Minibinder variants against the Ig-like domain of Cellulomonas fimi endoglucanase C

A surface that mixes exposed aromatic and aliphatic side chains with arginines and open backbone groups asks a binder to cover nonpolar patches without leaving polar groups unpaired. That was the problem posed by this site on the Ig-like domain of endoglucanase C from Cellulomonas fimi, here paired with a helical minibinder of 63 residues. All structures and outcomes were computed from models of the interface, and none was measured.

Target sequence: AAPVVTQHPADVRARVGTRAVFRAAADGYPTPCVVWQVRWGGGSWRPIPWATSTTLSVPVTVLAAGTEYRAVFTNAVGTAATEPAELAVQ

Starting binder sequence: MRSRFRSLYREARRASDFSARFVAFQLGLFAERNGFPELGRRVRDYFERVERPTDDEVLRLLA

Folding the sequences together gives this model.
């Protein structure tokens, strides 16, 4: 079956110097793989090539302000993306 | 102009023990949004392939 998202990441508010953690999950057969994507201020989604776990740990830097993250799950049958989650840098 | 990006990179790296790869990736996105799309793309593309860049490698791309 095509992936179905079962957990969407939540928005995170975090201070510079910490890590923001985003979590996602999906059901599907074969078991879906995941890649996280990032965008800035409503821009185009860009993959984070090494972010292939259901948990994404993002360094919170001044450069990360206004970014949003989503997980994209894929198997041989189809693909499904989560709702986006915002990183609010304090 | 390019010295500003080098300063921002150094500041981000100093604030934490975050990996150079992830911070360089963030800088690439930031540069694209702030009117330097060619620089941003070059930084991002290089460090998408390079797992363990050094600070010197990143700073030289920003020079």
């Amino acid at each position: 079956a095509a992936p179905v998202v079962t957990q969407h990441p939540a928005d995170v508010r975090a201070r510079v110097g910490t890590r923001a953690v985003f979590r996602a999950a999906a059901d599907g057969y074969p078991t879906p793989c995941v890649v996280w994507q990032v965008r800035w201020g409503g821009g185009s989604w860009r993959p984070i090539p090494w972010a292939t776990s259901t948990t994404l740990s993002v360094p919170v830097t001044v450069l990360a302000a206004g970014t949003e993250y989503r997980a994209v799950f894929t198997n041989a049958v189809g693909t499904a993306a989560t709702e986006p989650a915002e990183l609010a840098v304090q | 102009m390019r010295s500003r990006f080098r300063s921002l990179y150094r500041e981000a790296r100093r604030a934490s023990d975050f990996s150079a790869r992830f911070v360089a990736f963030q800088l690439g996105l930031f540069a694209e949004r702030n009117g330097f799309p060619e620089l941003g793309r070059r930084v991002r593309d290089y460090f998408e392939r390079v797992e363990r860049p050094t600070d010197d490698e990143v700073l030289r791309l920003l020079a």

Each variant was made from the template, meaning the best design up to that point, and compared with it. Substitutions always refer to the binder.

F18W enlarged a loop phenylalanine that lay across target G17, T18, R19, P59, V60 and T61. The variant was predicted to bind worse. It could not be placed reliably on the target, so its contacts were unknown, though the larger indole may have been hard to accommodate.

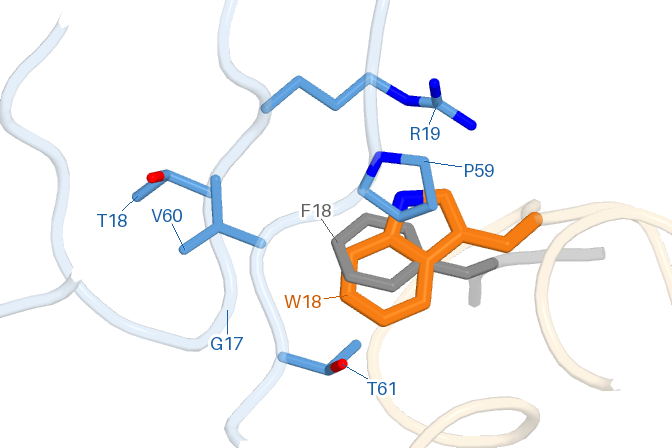
F18W, with the old side chain in gray, the new one in orange, and target G17, T18, R19, P59, V60 and T61 in blue. Each close-up shows one of several predicted models, with close polar atoms joined by dashes; the text goes by what most predictions agree on, which may be fewer bonds.

A12K+F30W changed an alanine in the first helix that touched target T61 and a phenylalanine in the second that touched target L63. The calculation disfavored the pair. No dependable bound arrangement emerged, and either larger side chain could have crowded this target region.

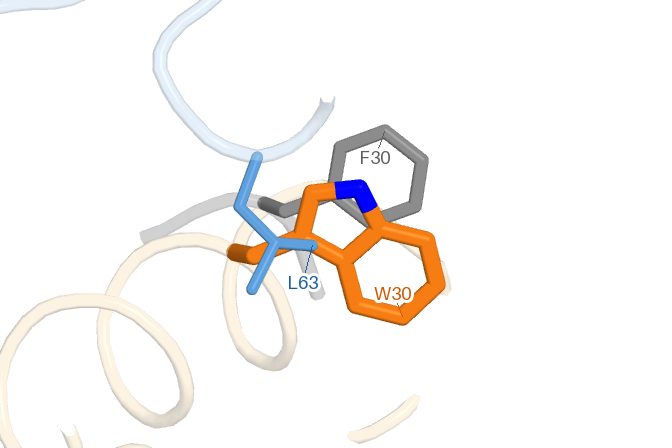
F30W beside target L63.

R44E+E48D altered the third helix, where binder R44 sat near the like charge of target R46 and binder E48 grazed target P49. The modelled interaction was essentially unchanged. E44 formed a salt bridge with target R46, D48 had no steady partner, and binder S16 settled against target G17, with no evident net benefit.

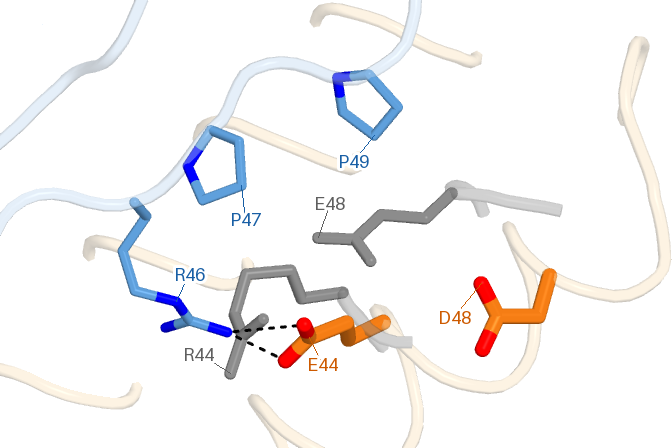
R44E+E48D with target R46, P47 and P49.

R44E alone reversed the charge next to target R46. This variant was also predicted to bind about as well as the template. The salt bridge appeared again, and binder Q26 gained contact with target L63. The cost of taking charged groups out of water may have offset their attraction.

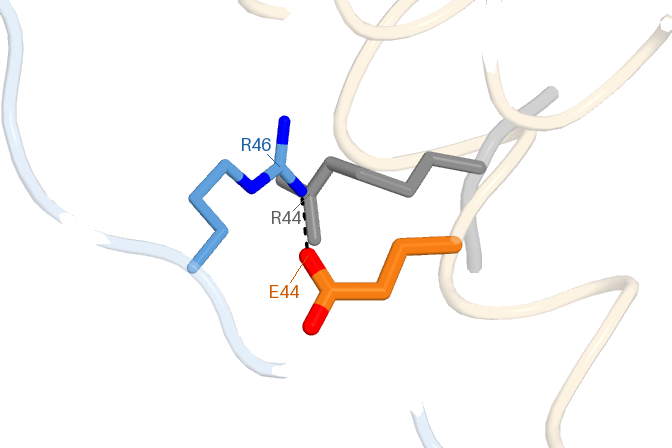
R44E beside target R46.

R33A+F47I replaced a second-helix arginine resting against target W40 and a third-helix phenylalanine at the edge of target W50. The calculation showed no clear preference. A33 still reached target W40, I47 met target W50 more fully, and binder Q26 touched target L63. Both tryptophans kept a partner, which may explain the tolerance.

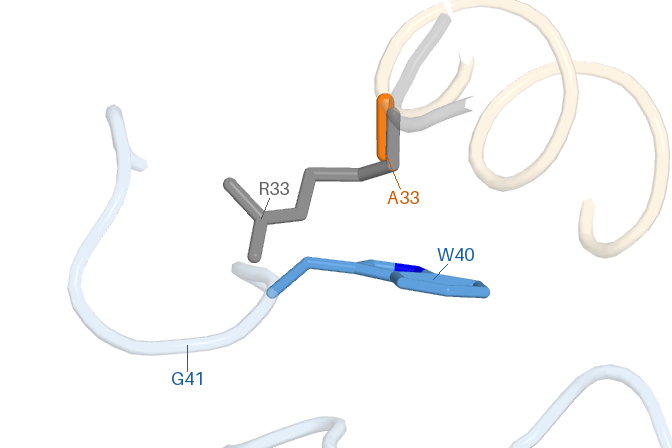
R33A with target W40 and G41.

F18P removed the loop ring that spanned target G17 to R19 and P59 to T61. Predicted binding stayed about level. P18 touched only target P59, but binder A12 and Q26 gained contact with target L63, and binder S16 with target G17. These additions, or a stiffer loop, may have compensated for the ring.

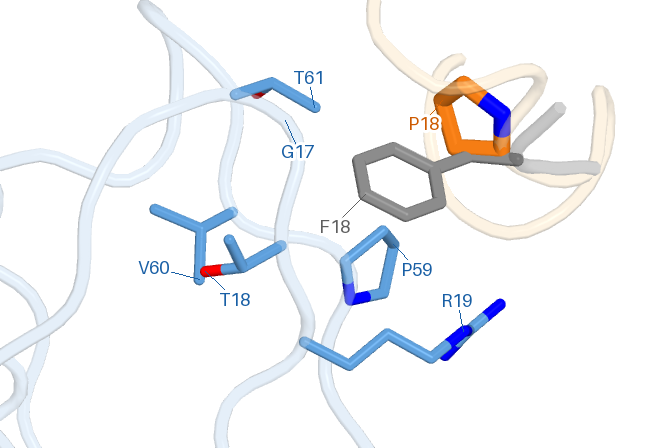
F18P with target G17 to R19 and P59 to T61.

Q26Y replaced a second-helix glutamine that hydrogen-bonded to target T61 and the backbone of target P59. The variant was expected to be a weaker binder. Its position on the target was uncertain, but tyrosine probably could not reproduce the bonds of a compact amide that both donates and accepts.

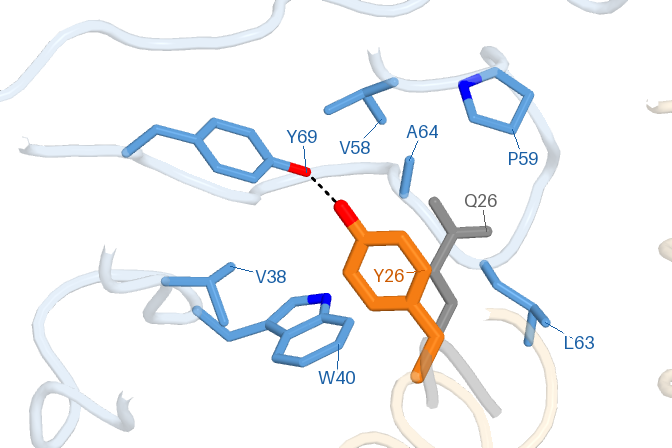
Q26Y among target V38, W40, V58, P59, L63, A64 and Y69.

S16G removed a loop side chain in marginal contact with target G17. The modelled interaction got stronger, and this variant replaced the starting design as the template. G16 still only brushed target G17, while binder Q26 gained contact with target L63. That contact had also appeared in neutral variants, so the backbone freedom of glycine was a more plausible cause.

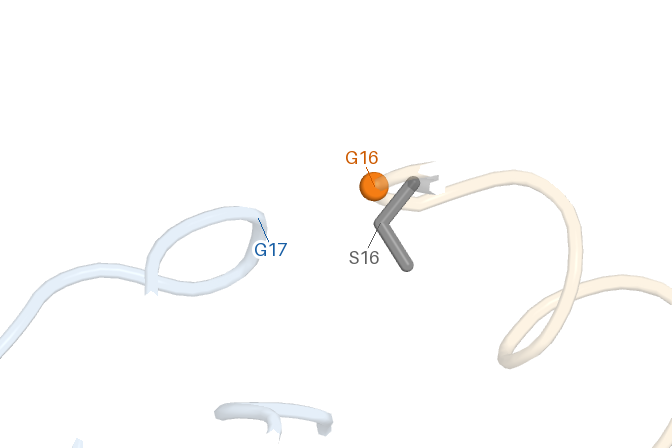
S16G beside target G17.

F22D+Q26E put two acids into the second helix. F22 had covered target W50, L56, V58 and P59, while Q26 had bonded to target P59 and T61 and touched target L63. The variant was predicted to bind far worse. No reliable complex was obtained. Glutamate cannot normally donate a hydrogen bond to a backbone carbonyl, and aspartate is a poor cover for nonpolar surface, but the two effects could not be separated.

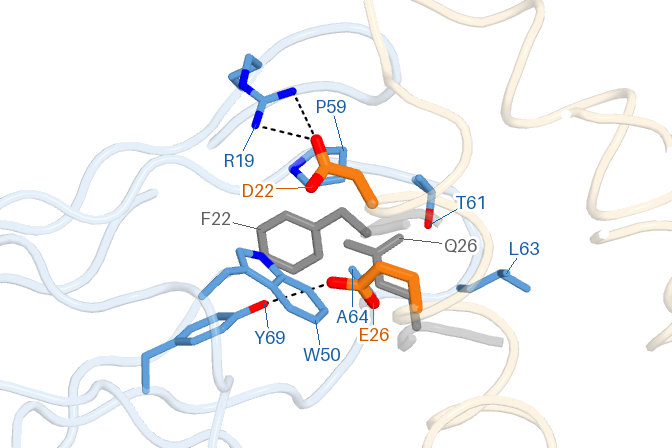
F22D+Q26E with target R19, W50, P59, T61, L63, A64 and Y69.

F47A trimmed the third-helix ring that skimmed target W50. The calculation favored it, and it was carried forward. A47 remained only marginally in touch with target W50, while binder E48 now rested against target P49. Removing bulk that contributed little may have let the helix sit more closely.

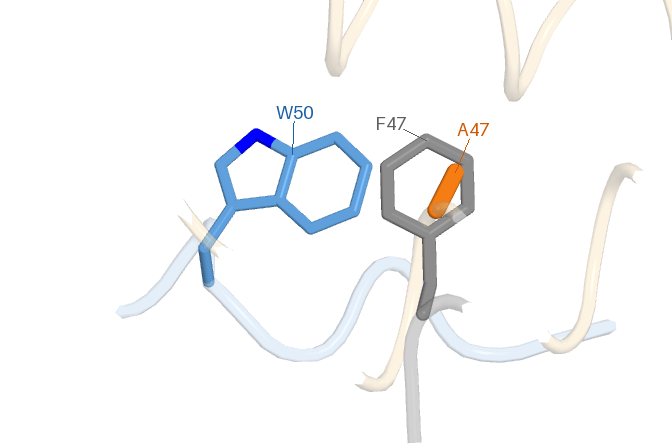
F47A beside target W50.

F30M exchanged the ring against target L63 for a flexible thioether chain. The modelled interaction got weaker. M30 still touched target L63, as binder A12 now did too, so the contacts did not explain the loss. The rigid phenyl ring may simply have fitted better.

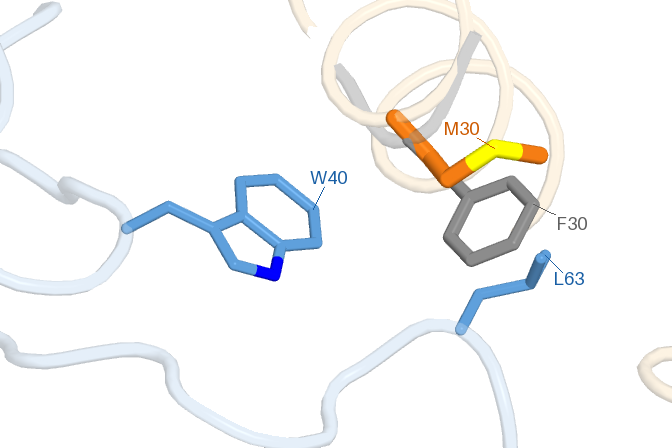
F30M with target W40 and L63.

F22E+E32T changed two second-helix residues: F22, which contacted target I48, W50, L56, V58 and P59, and E32, which formed a salt bridge with target R46. The variant was expected to be a stronger binder and became the template. E22 stayed against target P59 and formed a salt bridge with target R19, T32 scarcely reached target R46, and binder A12 gained target L63. The new ion pair may have helped outweigh the lost contacts, although neither substitution was tested alone.

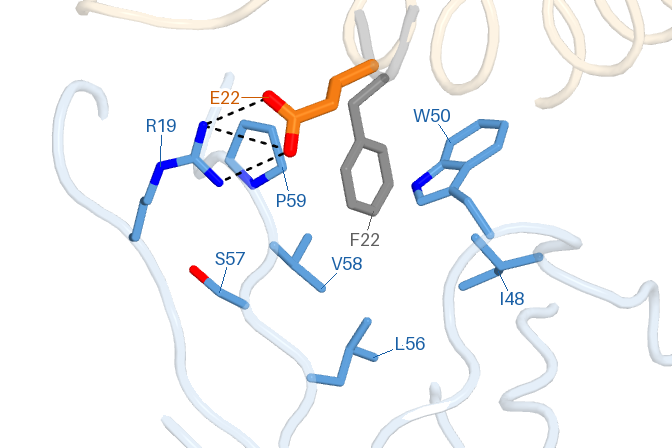
F22E with target R19, I48, W50 and L56 to P59.

F18L put a branched aliphatic chain in place of the ring lying on target G17, T18, R19, P59 and T61. The calculation strongly disfavored it. L18 retained only target P59, and binder A12 lost target L63. Proline had been tolerated with similarly reduced contact, but in an earlier template and with gains elsewhere. Leucine apparently had no such compensation.

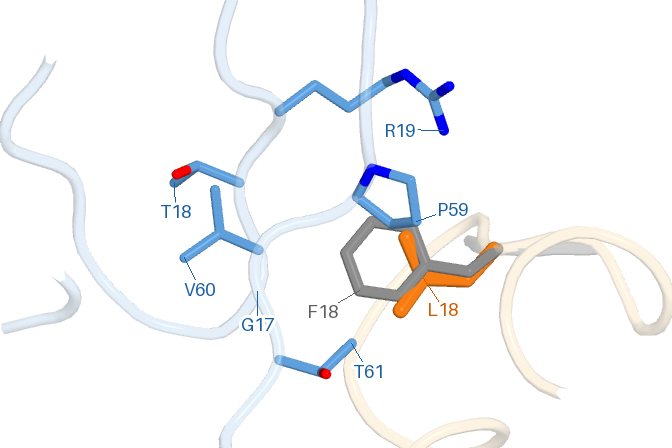
F18L with target G17 to R19 and P59 to T61.

A15S+E22Q changed a first-helix alanine lightly touching target V16 and G17, along with the glutamate that met target R19 and P59. Predicted binding hardly moved, and the template was kept. Q22 held target P59 without the salt bridge, S15 added faint contacts with target V60 and T61, and binder E11 reached target V62. Either the bridge mattered little or the additions made up for it.

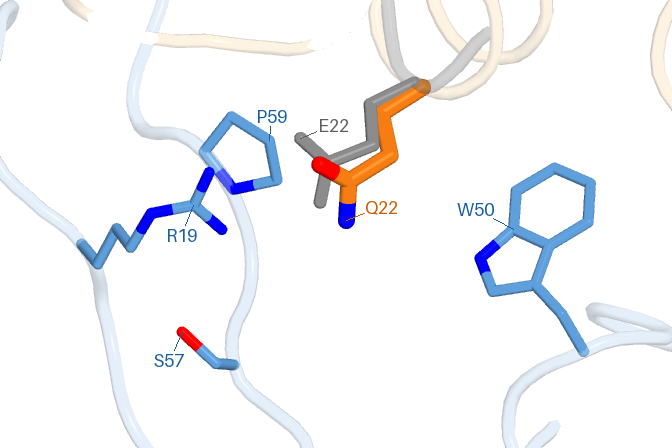
E22Q with target R19, W50, S57 and P59.

Q26V removed the amide that bonded to target P59 and T61 alongside target L63. The variant was expected to be a much weaker binder. V26 made nonpolar contact with target L63 and A64, binder D17 gained a backbone hydrogen bond with target R19, and binder A12 lost target L63. The new contacts apparently could not replace the glutamine's hydrogen bonds, consistent with the other variants at this position.

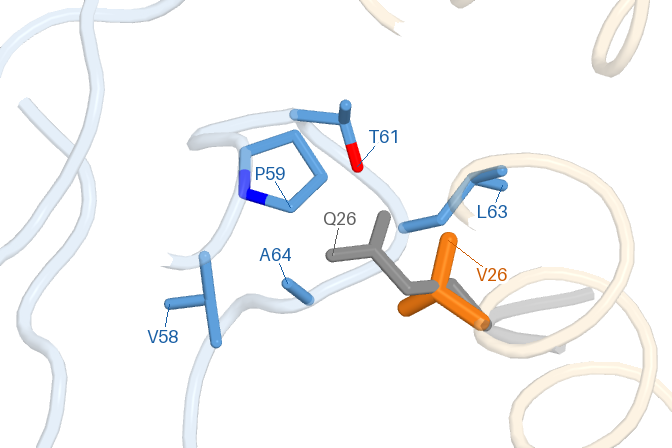
Q26V with target V58, P59, T61, L63 and A64.

R44N placed a short, neutral amide where the binder's arginine pressed against the like-charged target R46. It was predicted to bind better and was carried forward. N44 kept the contact, binder F25 also reached target R46, and binder D45 formed a salt bridge with it. Relief of repulsion alone seemed insufficient, since R44E had made no clear difference in the starting design. The newly engaged neighbors or the changed template probably contributed.

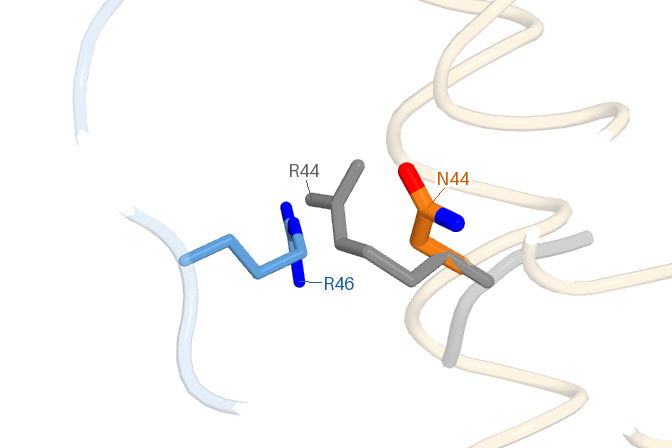
R44N beside target R46.

E22R+L29P reversed the charge of the residue meeting target R19 and P59 and replaced a second-helix leucine that touched target V38. The modelled interaction got weaker. R22 lay against target W50 and P59, while P29 and binder Q26 met target W40. Binder F25 gained target P49 and a backbone hydrogen bond with target R46. Meanwhile, binder A12, R33 and D45 lost their respective links to target L63, A65 and R46. A proline-distorted helix, repulsion from target R19, or both could have caused the rearrangement.

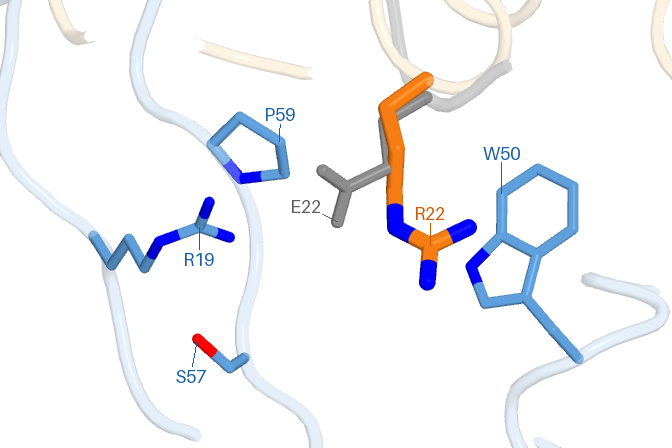
E22R with target R19, W50, S57 and P59.

The best design overall carried S16G+F22E+E32T+R44N+F47A. It was predicted to bind far better than the starting design, and its interface was modelled with confidence.

Final binder sequence: MRSRFRSLYREARRAGDFSAREVAFQLGLFATRNGFPELGRRVNDYAERVERPTDDEVLRLLA

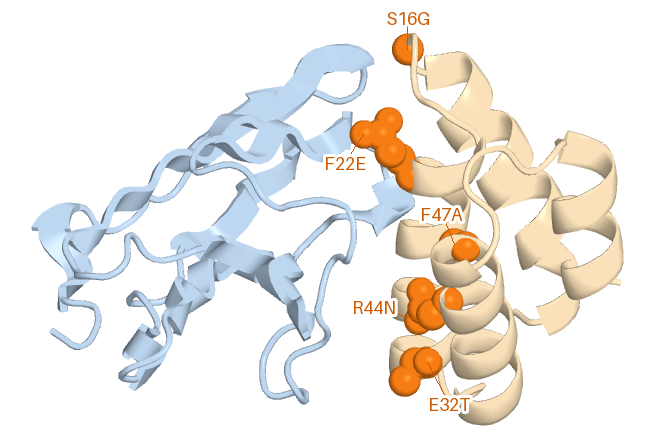
The whole final complex, with the target in pale blue, the binder in pale orange, and side chains that differ from the start as orange spheres.

Taken together, the predictions favored a glutamine at binder position 26, hydrogen-bonded to target T61 and the backbone of target P59, with nonpolar contacts around it. They favored keeping phenylalanine at 18, spread across target G17 to R19, P59 and T61, and at 30, against target L63. Binder A12 and L27 also met target L63, while binder R21, F25, L29 and R33 between them covered target V38, W40, I48 and W50, though none of these binder residues was varied alone.

Around that core, the calculations preferred glycine at binder position 16, alanine at 47, and a neutral asparagine at 44, with binder D45 pairing with target R46. Glutamate at 22, facing target R19, was favored together with threonine at 32, and glutamine at 22 did about as well when accompanied by A15S. The predictions argued against replacing binder Q26, against tryptophan or leucine at 18, and against methionine at 30. They also disfavored A12K+F30W, which added bulk near target T61 and L63, and E22R+L29P, which combined a positive charge near target R19 with a proline in the main binding helix.